# A nanobody against an Hpt domain from Rhodobacterales

The starting design was a 125-residue nanobody that set all three CDR loops against the helices of its target, an Hpt domain protein from Rhodobacterales. Every structure and binding outcome we will look at came from computer prediction, and none was measured.

Target sequence: MIDWQQVTTLRDDVGPEDFDEIVARFLQEANETTRKLAAACDPHRLEEDLHSLKGNALNLGFSALSDLCQRGEISAAGGTLDPDDLGQILSCYDASRQSFLDWYGASGAAQTEF

Starting nanobody: QVQLVESGGGLVQAGGSLRLSCAASGRTSDIYIMGWFRQAPGKEREFVAAIDFPLEKTYYADSVKGRFTISRDNAKNTVYLQMNSLKPEDTAVYYCAANTKYSRRVRPPDEYDYWGQGTQVTVSS

Modelled complex:
């Protein structure tokens, strides 16, 4: 679900304060994108929104989500993405986000609210 | 797909100033870091400056610190390089670069996956 080696490498590369800031930025963007996807108001934006979520997933190490977003982006471009596929993507994000925040709180970074 | 177009190069006397622009188009929301590199004849392409969009941090080569300033116009997806106190040694083709996978290693050229065509800067003595 999550590539923890990528997560810890990012944390080590940027340092603790910058890591808190970059995580907050990526999670904020992912939350906004999933809100737009869940609203499902404009099928013309599905491909772009899935591409954006894929980028956030890659940066956060959400490897399962990034794979689903890549397949969903291709399906949306071909007009073949159905509501079940989108639901799976949104559920994967919720699970990945919760798993990440559980780790994040346990790692001593609990002072940052998301 | 991201496209980068540099502008603002030219001929200037030593001690003068130039402002380079790099306009990004295409999937510009994919860009995390934009940078400037330069290549003088017979030399390898070298790092000049970079700006990290998520962290809003700037980085400079030692040779340009205090003289060059990198900045961003979020509304226009444009990055600028203000070059002051120019020296003949600054003569080079200046390239804009961008990455679309976040990496804090801003100095190596192979960390950037999109490049502009370059703009010539010539500083006469």
């Amino acid at each position: 679900m999550i590539d923890w080696q990528q997560v810890t490498t990012l944390r080590d590369d940027v340092g603790p304060e910058d890591f808190d800031e970059i995580v907050a930025r990526f999670l904020q963007e992912a939350n906004e994108t999933t809100r737009k996807l869940a609203a499902a108001c404009d099928p013309h934006r599905l491909e772009e929104d899935l591409h954006s979520l894929k980028g956030n997933a890659l940066n956060l190490g959400f490897s399962a989500l990034s794979d689903l977003c890549q397949r969903g982006e291709i399906s949306a471009a071909g007009g073949t993405l159905d509501p079940d596929d989108l639901g799976q993507i949104l559920s994967c994000y919720d699970a990945s986000r919760q798993s990440f925040l559980d780790w994040y709180g346990a790692s001593g970074a609990a002072q940052t609210e998301f | 797909q991201v496209q980068l177009v540099e502008s603002g190069g030219g001929l200037v006397q030593a001690g003068g100033s130039l402002r380079l622009s790099c306009a990004a188009s295409g999937r510009t929301s994919d860009i995390y870091i934009m940078g400037w590199f330069r290549q003088a004849p017979g030399k390898e392409r070298e790092f000049v400056a970079a700006i990290d969009f998520p962290l809003e941090k700037t980085y400079y080569a030692d040779s340009v610190k205090g003289r060059f300033t990198i900045s961003r116009d979020n509304a226009k997806n444009t990055v600028y390089l203000q070059m002051n106190s120019l020296k003949p040694e600054d003569t080079a083709v200046y390239y804009c670069a961008a990455n679309t996978k976040y990496s804090r290693r801003v100095r190596p050229p192979d960390e950037y996956d999109y490049w502009g065509q370059g703009t010539q800067v010539t500083v006469s003595s």

Numbering runs sequentially along each chain, without an antibody scheme. In CDR1, the binder's Arg27 and Asp30 met target His51, while Tyr32 lay against target Phe26 and Asn59. CDR2 covered the target's Asp18 to Arg25 stretch. From CDR3, Tyr102 reached the target's hydrophobic Leu10, Ile22 and Phe26, and Arg104 met target Asp13 and Val14.

Each trial mutated the parent sequence, meaning the best design up to that point, and was compared with it.

## CDR1 and its neighbours

We begin with Y32D. The binder's Tyr32 had rested against target Phe26 and Asn59, hydrogen bonding to the latter. Predicted affinity was lower, and the parent stayed. The variant had no reliable pose, but a short, charged aspartate is probably a poor substitute for a ring beside a phenylalanine.

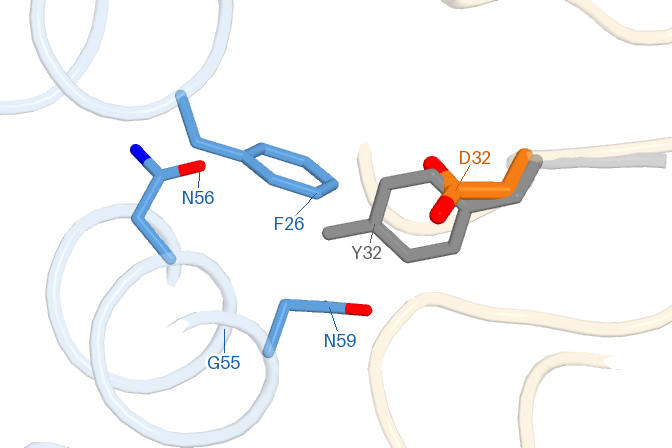
Y32D near target Phe26, Gly55, Asn56 and Asn59, with the old side chain gray, the new one orange and target residues blue. In every panel, a dashed line is a polar contact in that particular model; the text counts only contacts that most of the models share.

The second trial, R27Q, replaced an arginine that lay against target His51, hydrogen bonded to it and formed a salt bridge with Glu73. This was predicted to be damaging and was dropped. No convincing pose emerged. Glutamine may have given up the salt bridge without offering anything in exchange.

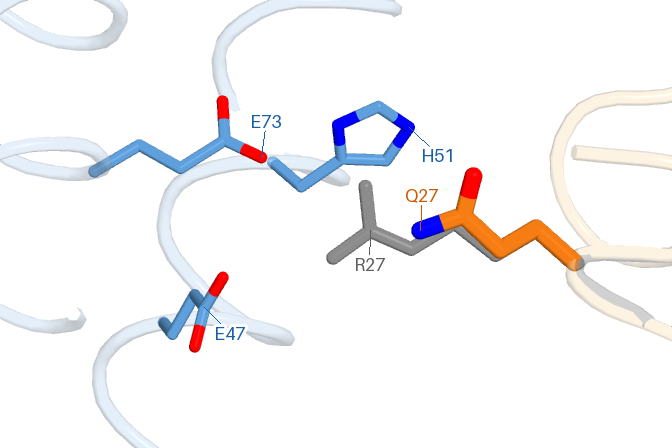
R27Q overlaid on the parent's pose, with target Glu47, His51 and Glu73.

Next came D30Y, Y32I and Y102M together. Asp30 had hydrogen bonded to target His51, Tyr32 had met Phe26 and Asn59, and Tyr102 had touched Leu10, Ile22 and Phe26. The combination lowered predicted affinity and was set aside. With three interface residues changed and the pose uncertain, we cannot single out a cause.

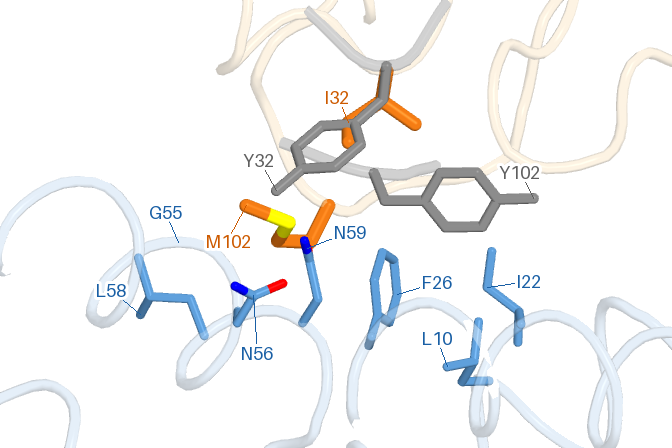
Y102M and Y32I overlaid on the parent's pose, with target residues including Leu10, Ile22, Phe26 and Asn59.

The fourth trial combined R27L, P54L and R105K. Arg27 had engaged target His51 and Glu73, Pro54 had touched Ile22 and bonded through its backbone to Arg25, and Arg105 had only grazed Asp13. Predicted affinity was much higher, and this became the parent sequence.

Leu27 lay along target Glu47, Glu48 and His51, with a backbone hydrogen bond to His51. Nearby, binder Ser29 gained hydrogen bonds to the backbone of Glu48 and Ser52. Leu54 kept the backbone bond and spread over Ile22, Arg25 and Phe26, while Lys105 had no lasting contact. Tyr32 let go of Asn59, and Tyr102 of Leu10. A closer fit of CDR1 and broader hydrophobic contact in CDR2 could both have helped, though this trial could not separate them.

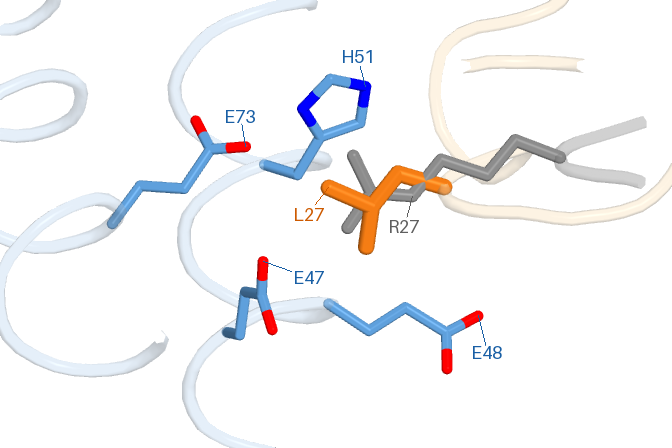
R27L beside target Glu47, Glu48, His51 and Glu73.

## The Ile22 and Phe26 patch, and the His51 helix

L54W, L55E and Y102H then arrived together. Leu54 had covered target Ile22, Arg25 and Phe26, and Leu55 had touched Glu21 and Ile22. Tyr102 had met Val14, Ile22 and Phe26, with a backbone hydrogen bond to Asn59. The set was predicted to be severely damaging and was discarded. No dependable pose was found. Tryptophan's bulk, a new negative charge near target Glu21, or the more polar histidine could each have been responsible.

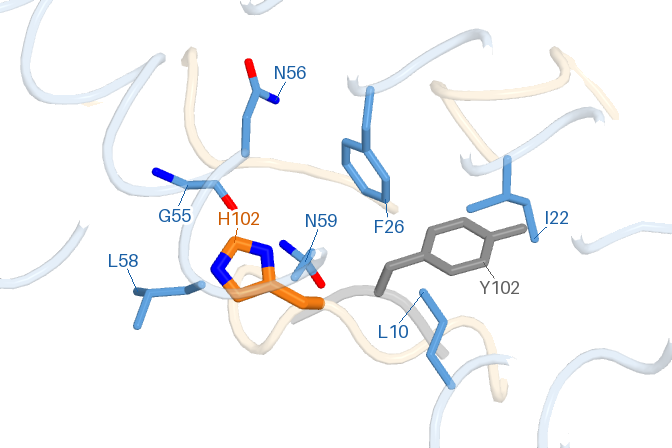
Y102H overlaid on the parent's pose, with target residues including Leu10, Ile22, Phe26 and Asn59.

In the sixth trial, D30P removed the aspartate that touched and hydrogen bonded to target His51. Predicted affinity fell sharply, so Asp30 stayed. The variant could not be placed with confidence. Proline cannot make that side-chain bond, and it may also have bent the loop unfavorably.

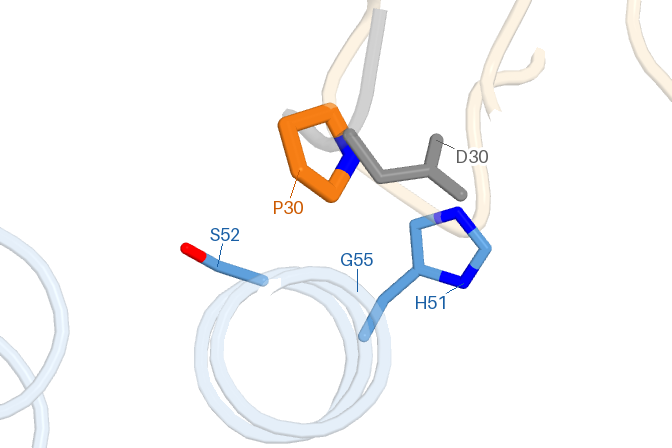
D30P overlaid on the parent's pose, with target His51, Ser52 and Gly55.

L27Y put an aromatic ring where leucine had lain along target Glu47, Glu48 and His51. Predicted affinity was much lower, and leucine was retained. Tyr27 still touched Glu48 and His51, but the Glu47 contact and the backbone bond to His51 were gone, as were binder Ser29's bonds to the target backbone. The larger ring probably kept CDR1 from settling against the helix.

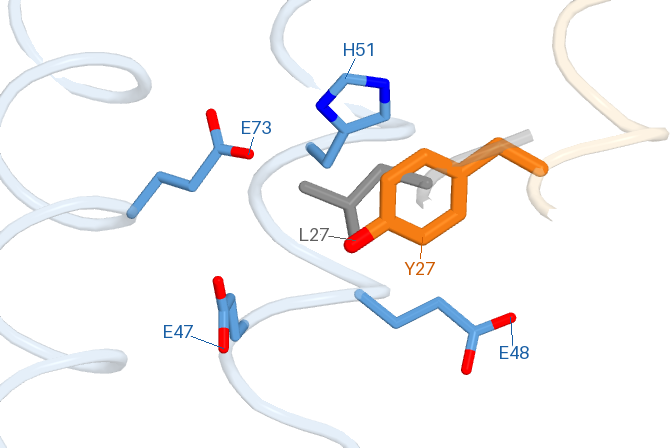
L27Y beside target Glu47, Glu48, His51 and Glu73.

## Along CDR3

T100S trimmed a methyl group from a threonine that only brushed target Asn59. It was predicted to be tolerated, with about the same affinity, and the parent was kept. Serine brushed Asn59 just as lightly, and binder Tyr102 lost its contact with Val14. The methyl group apparently contributed little.

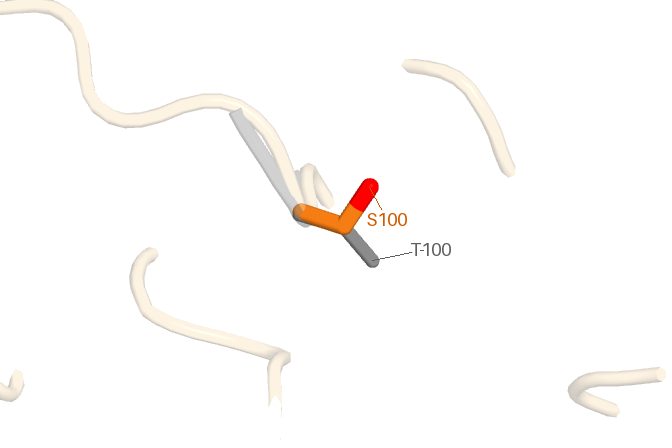
T100S in close-up, with no target residue near enough to draw.

The ninth trial was Y102R, at the tyrosine that covered target Val14, Ile22 and Phe26 and bonded through its backbone to Asn59. Predicted affinity dropped steeply, and the mutation was rejected. There was no trustworthy pose to inspect, but a charged, flexible arginine would be expected to suit this hydrophobic patch poorly.

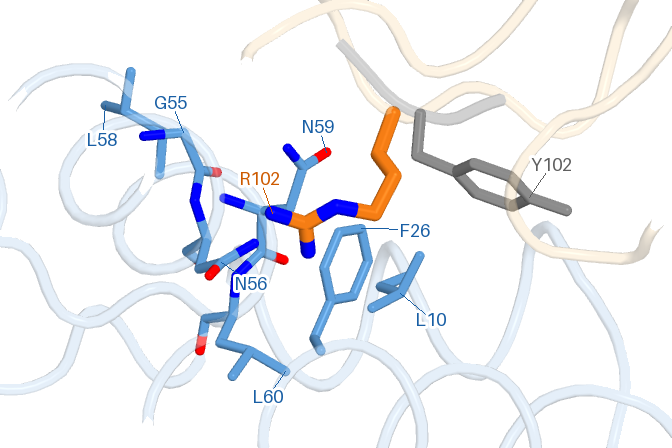
Y102R overlaid on the parent's pose, with target residues including Leu10, Phe26, Asn56 and Asn59.

E111K reversed the charge of a binder residue that had no persistent contact with the target. The mutation was predicted to be advantageous and was carried forward. Lys111 made no persistent contact either. Binder Arg104 gained a backbone hydrogen bond to target Asp13, while Lys57 lost its salt bridge with Asp18. These contacts do not clearly explain the gain, although removing a negative charge may have eased the approach to an acidic surface.

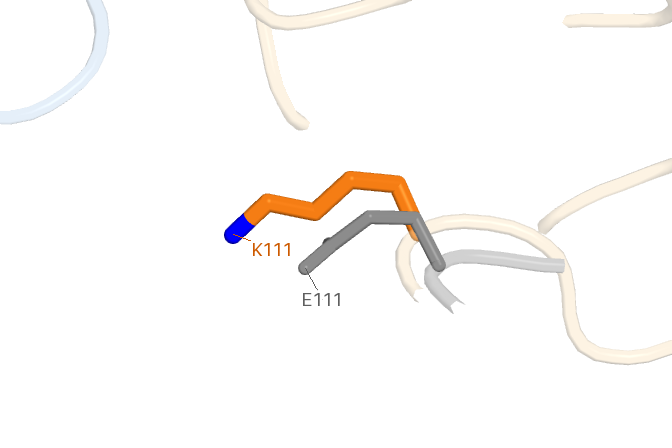
E111K in close-up, with no target residue near enough to draw.

With Y102A, the ring that lay over target Val14, Ile22 and Phe26 shrank to a methyl group. Predicted affinity was far lower, so tyrosine remained. Ala102 still touched Ile22 and Phe26 and kept the backbone bond to Asn59, but it no longer reached Val14. In CDR1, Ser29 lost contacts with target Glu48, and Tyr32 its bond to Gly55, even as CDR2 gained contacts with Asp18. The underfilled patch seems to have let the whole binder shift.

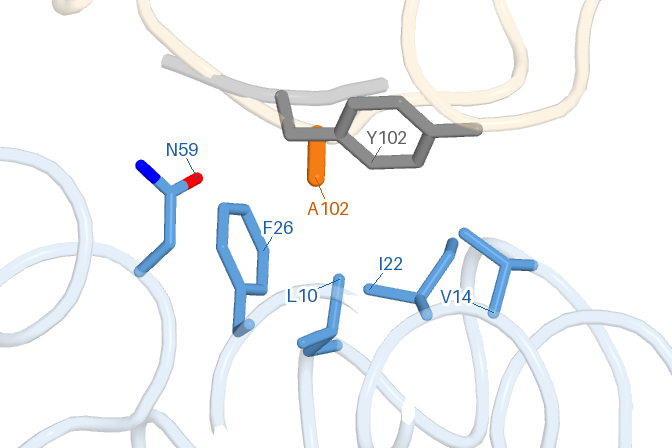
Y102A among target Leu10, Val14, Ile22, Phe26 and Asn59.

## Across the three loops

L27R restored the original arginine in place of the leucine lying along target Glu47, Glu48 and His51. This was predicted to be strongly damaging, and Leu27 stayed. Arg27 formed salt bridges with Glu47, Glu48 and Glu73 and hydrogen bonded to His51, and the Lys57 salt bridge to target Asp18 returned. Yet binder Ser29 lost its bonds to the backbone of Glu48 and Ser52, just as it had with tyrosine at 27. The close fit of the loop apparently mattered more than exposed charge pairs. This reversal also suggests that R27L supplied at least part of the fourth trial's gain.

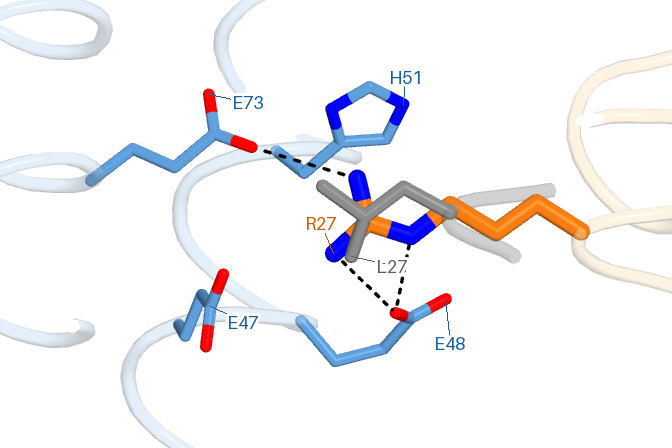
L27R beside target Glu47, Glu48, His51 and Glu73.

The thirteenth trial brought S29L, L54Y and S103N. Ser29 had hydrogen bonded to target Glu48 and Ser52, Leu54 had lain against Arg25 and Phe26, and Ser103 had bonded to Asp13. Together they greatly reduced predicted affinity, and none was kept. The pose was unresolved. Losing the small Ser29 and its hydroxyl is a plausible cause, but all three side chains grew, and any might have crowded the interface.

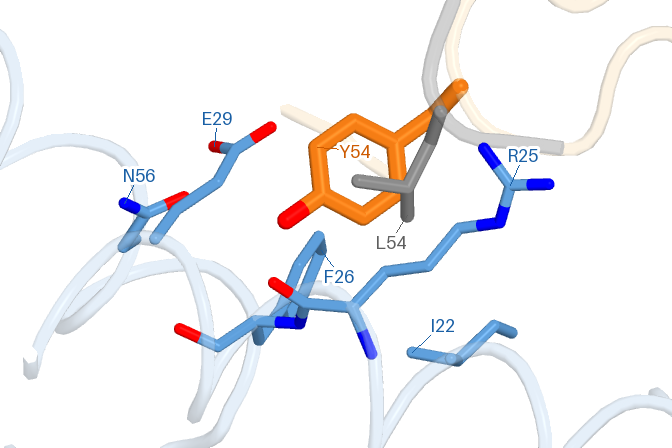
L54Y near target Ile22, Arg25, Phe26, Glu29 and Asn56.

Then came L27P, Y32F and K105G. Leu27 had touched target Glu47, Glu48 and His51, Tyr32 had met Phe26 and hydrogen bonded to Gly55 and Asn56, and Lys105 had lightly touched Asp13. Predicted affinity was lower, leaving the parent in place. Pro27 held only His51. Phe32 lay against Phe26 and Gly55 without the hydrogen bonds, and Gly105 had no stable contact. Binder Ser103 and Arg104 also lost their bonds to Asp13. The cost may have been spread over several of these changes.

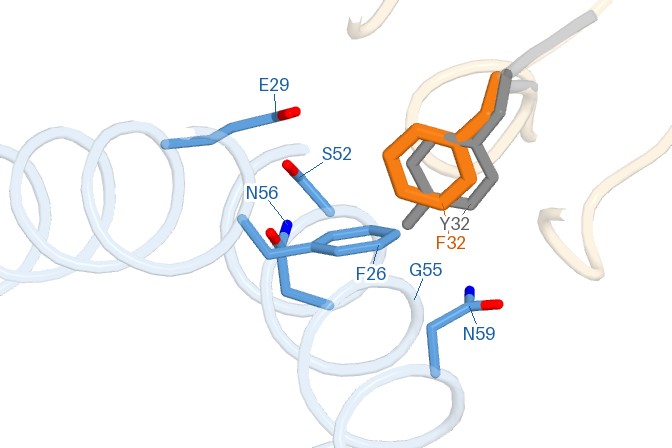
Y32F near target Phe26, Glu29, Ser52, Gly55, Asn56 and Asn59.

R104N replaced an arginine that touched target Val14, formed a salt bridge with Asp18 and bonded through its backbone to Asp13. Predicted affinity was higher, and the variant became the parent sequence. Asn104 stayed against Val14 and hydrogen bonded both to its backbone and to Asp18. A short amide may have fitted this spot with less loss of flexibility than a long arginine, making up for the salt bridge.

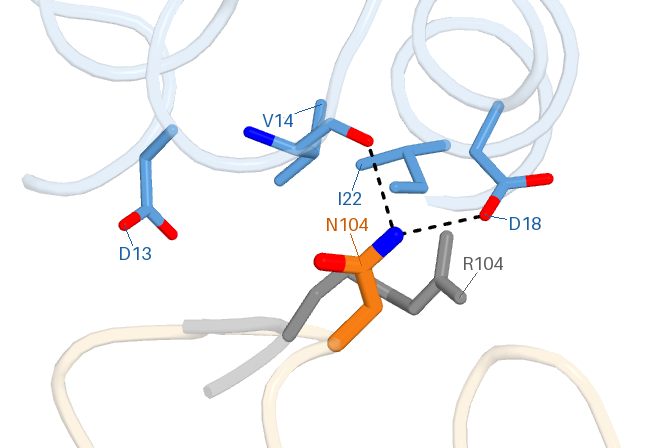
R104N beside target Asp13, Val14, Asp18 and Ile22.

Y102F removed only the hydroxyl from the tyrosine covering target Val14, Ile22 and Phe26. The predicted damage was large, and the mutation was not adopted. Phe102 kept Ile22 and the backbone bond to Asn59 but lost Val14 and Phe26. CDR1 loosened at target Glu47 and Glu48, while CDR2 again picked up Asp18. The hydroxyl had shown no hydrogen bond to the target, so the contacts leave its role unclear. It may have helped to position the ring.

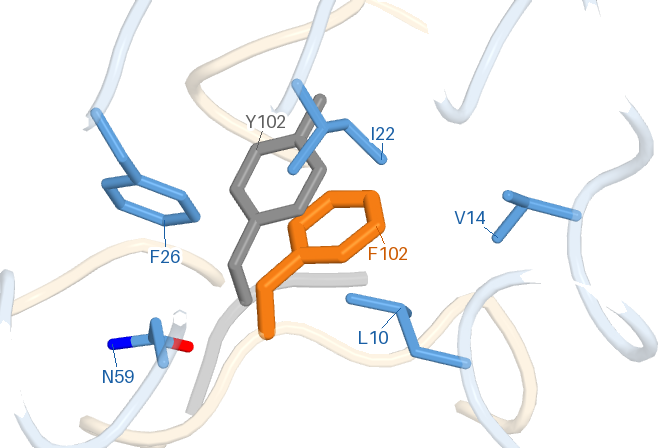
Y102F among target Leu10, Val14, Ile22, Phe26 and Asn59.

D30E added a methylene to the aspartate that touched and hydrogen bonded to target His51. Predicted affinity was much lower, and Asp30 was retained. Glu30 preserved both interactions, but binder Leu27 lost target Glu47, and Ser29 lost hydrogen bonds to Glu48. Keeping the longer side chain on His51 probably displaced the neighbouring part of the loop.

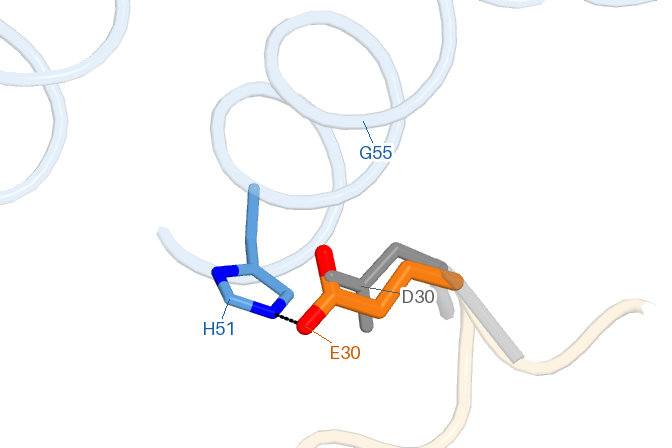
D30E beside target His51 and Gly55.

## The resulting complex

The best design came from the fifteenth trial and carried R27L, P54L, R104N, R105K and E111K. Its predicted affinity was much higher than that of the starting nanobody, and its interface was modelled with confidence. In this model, binder Lys105 hydrogen bonded to the backbone of target Asp13, and Lys111 formed a salt bridge with the same residue, a contact not seen when that lysine first appeared.

Final nanobody: QVQLVESGGGLVQAGGSLRLSCAASGLTSDIYIMGWFRQAPGKEREFVAAIDFLLEKTYYADSVKGRFTISRDNAKNTVYLQMNSLKPEDTAVYYCAANTKYSNKVRPPDKYDYWGQGTQVTVSS

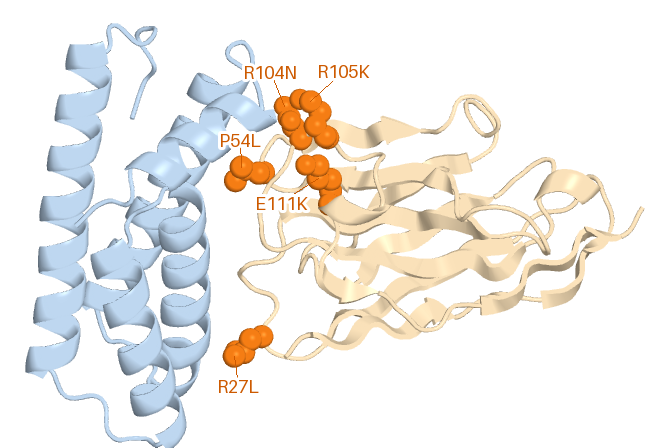
The whole final complex, with the target pale blue, the binder pale orange and the side chains that differ from the start as orange spheres.

## What this target wants

Along the target's Glu47 to Ser52 stretch, the predictions favored a closely seated CDR1. That meant leucine at binder position 27, Ser29 bonding to the target backbone, and the short Asp30 on His51. Tyr32 suited the adjoining surface, meeting Phe26 and hydrogen bonding to Gly55 and Asn56.

Over target Val14, Ile22 and Phe26, they favored tyrosine at binder position 102, where even phenylalanine fell far short. Leu54 and Leu55 extended the hydrophobic cover beside it, and Glu56 paired with target Arg25, though none of these was tested alone. Near target Asp13 and Asp18, the preference was for asparagine at 104 and lysine over glutamate at 111. Position 100 accepted either threonine or serine.

The predictions argued against arginine, glutamine or tyrosine at 27, proline or glutamate at 30, aspartate at 32, and shrinking or charging 102. Above all, they argued against trading the fit of CDR1 for salt bridges: acidic as this target is, added charge pairs did not rescue the designs in which Ser29 lost its hold on the target backbone.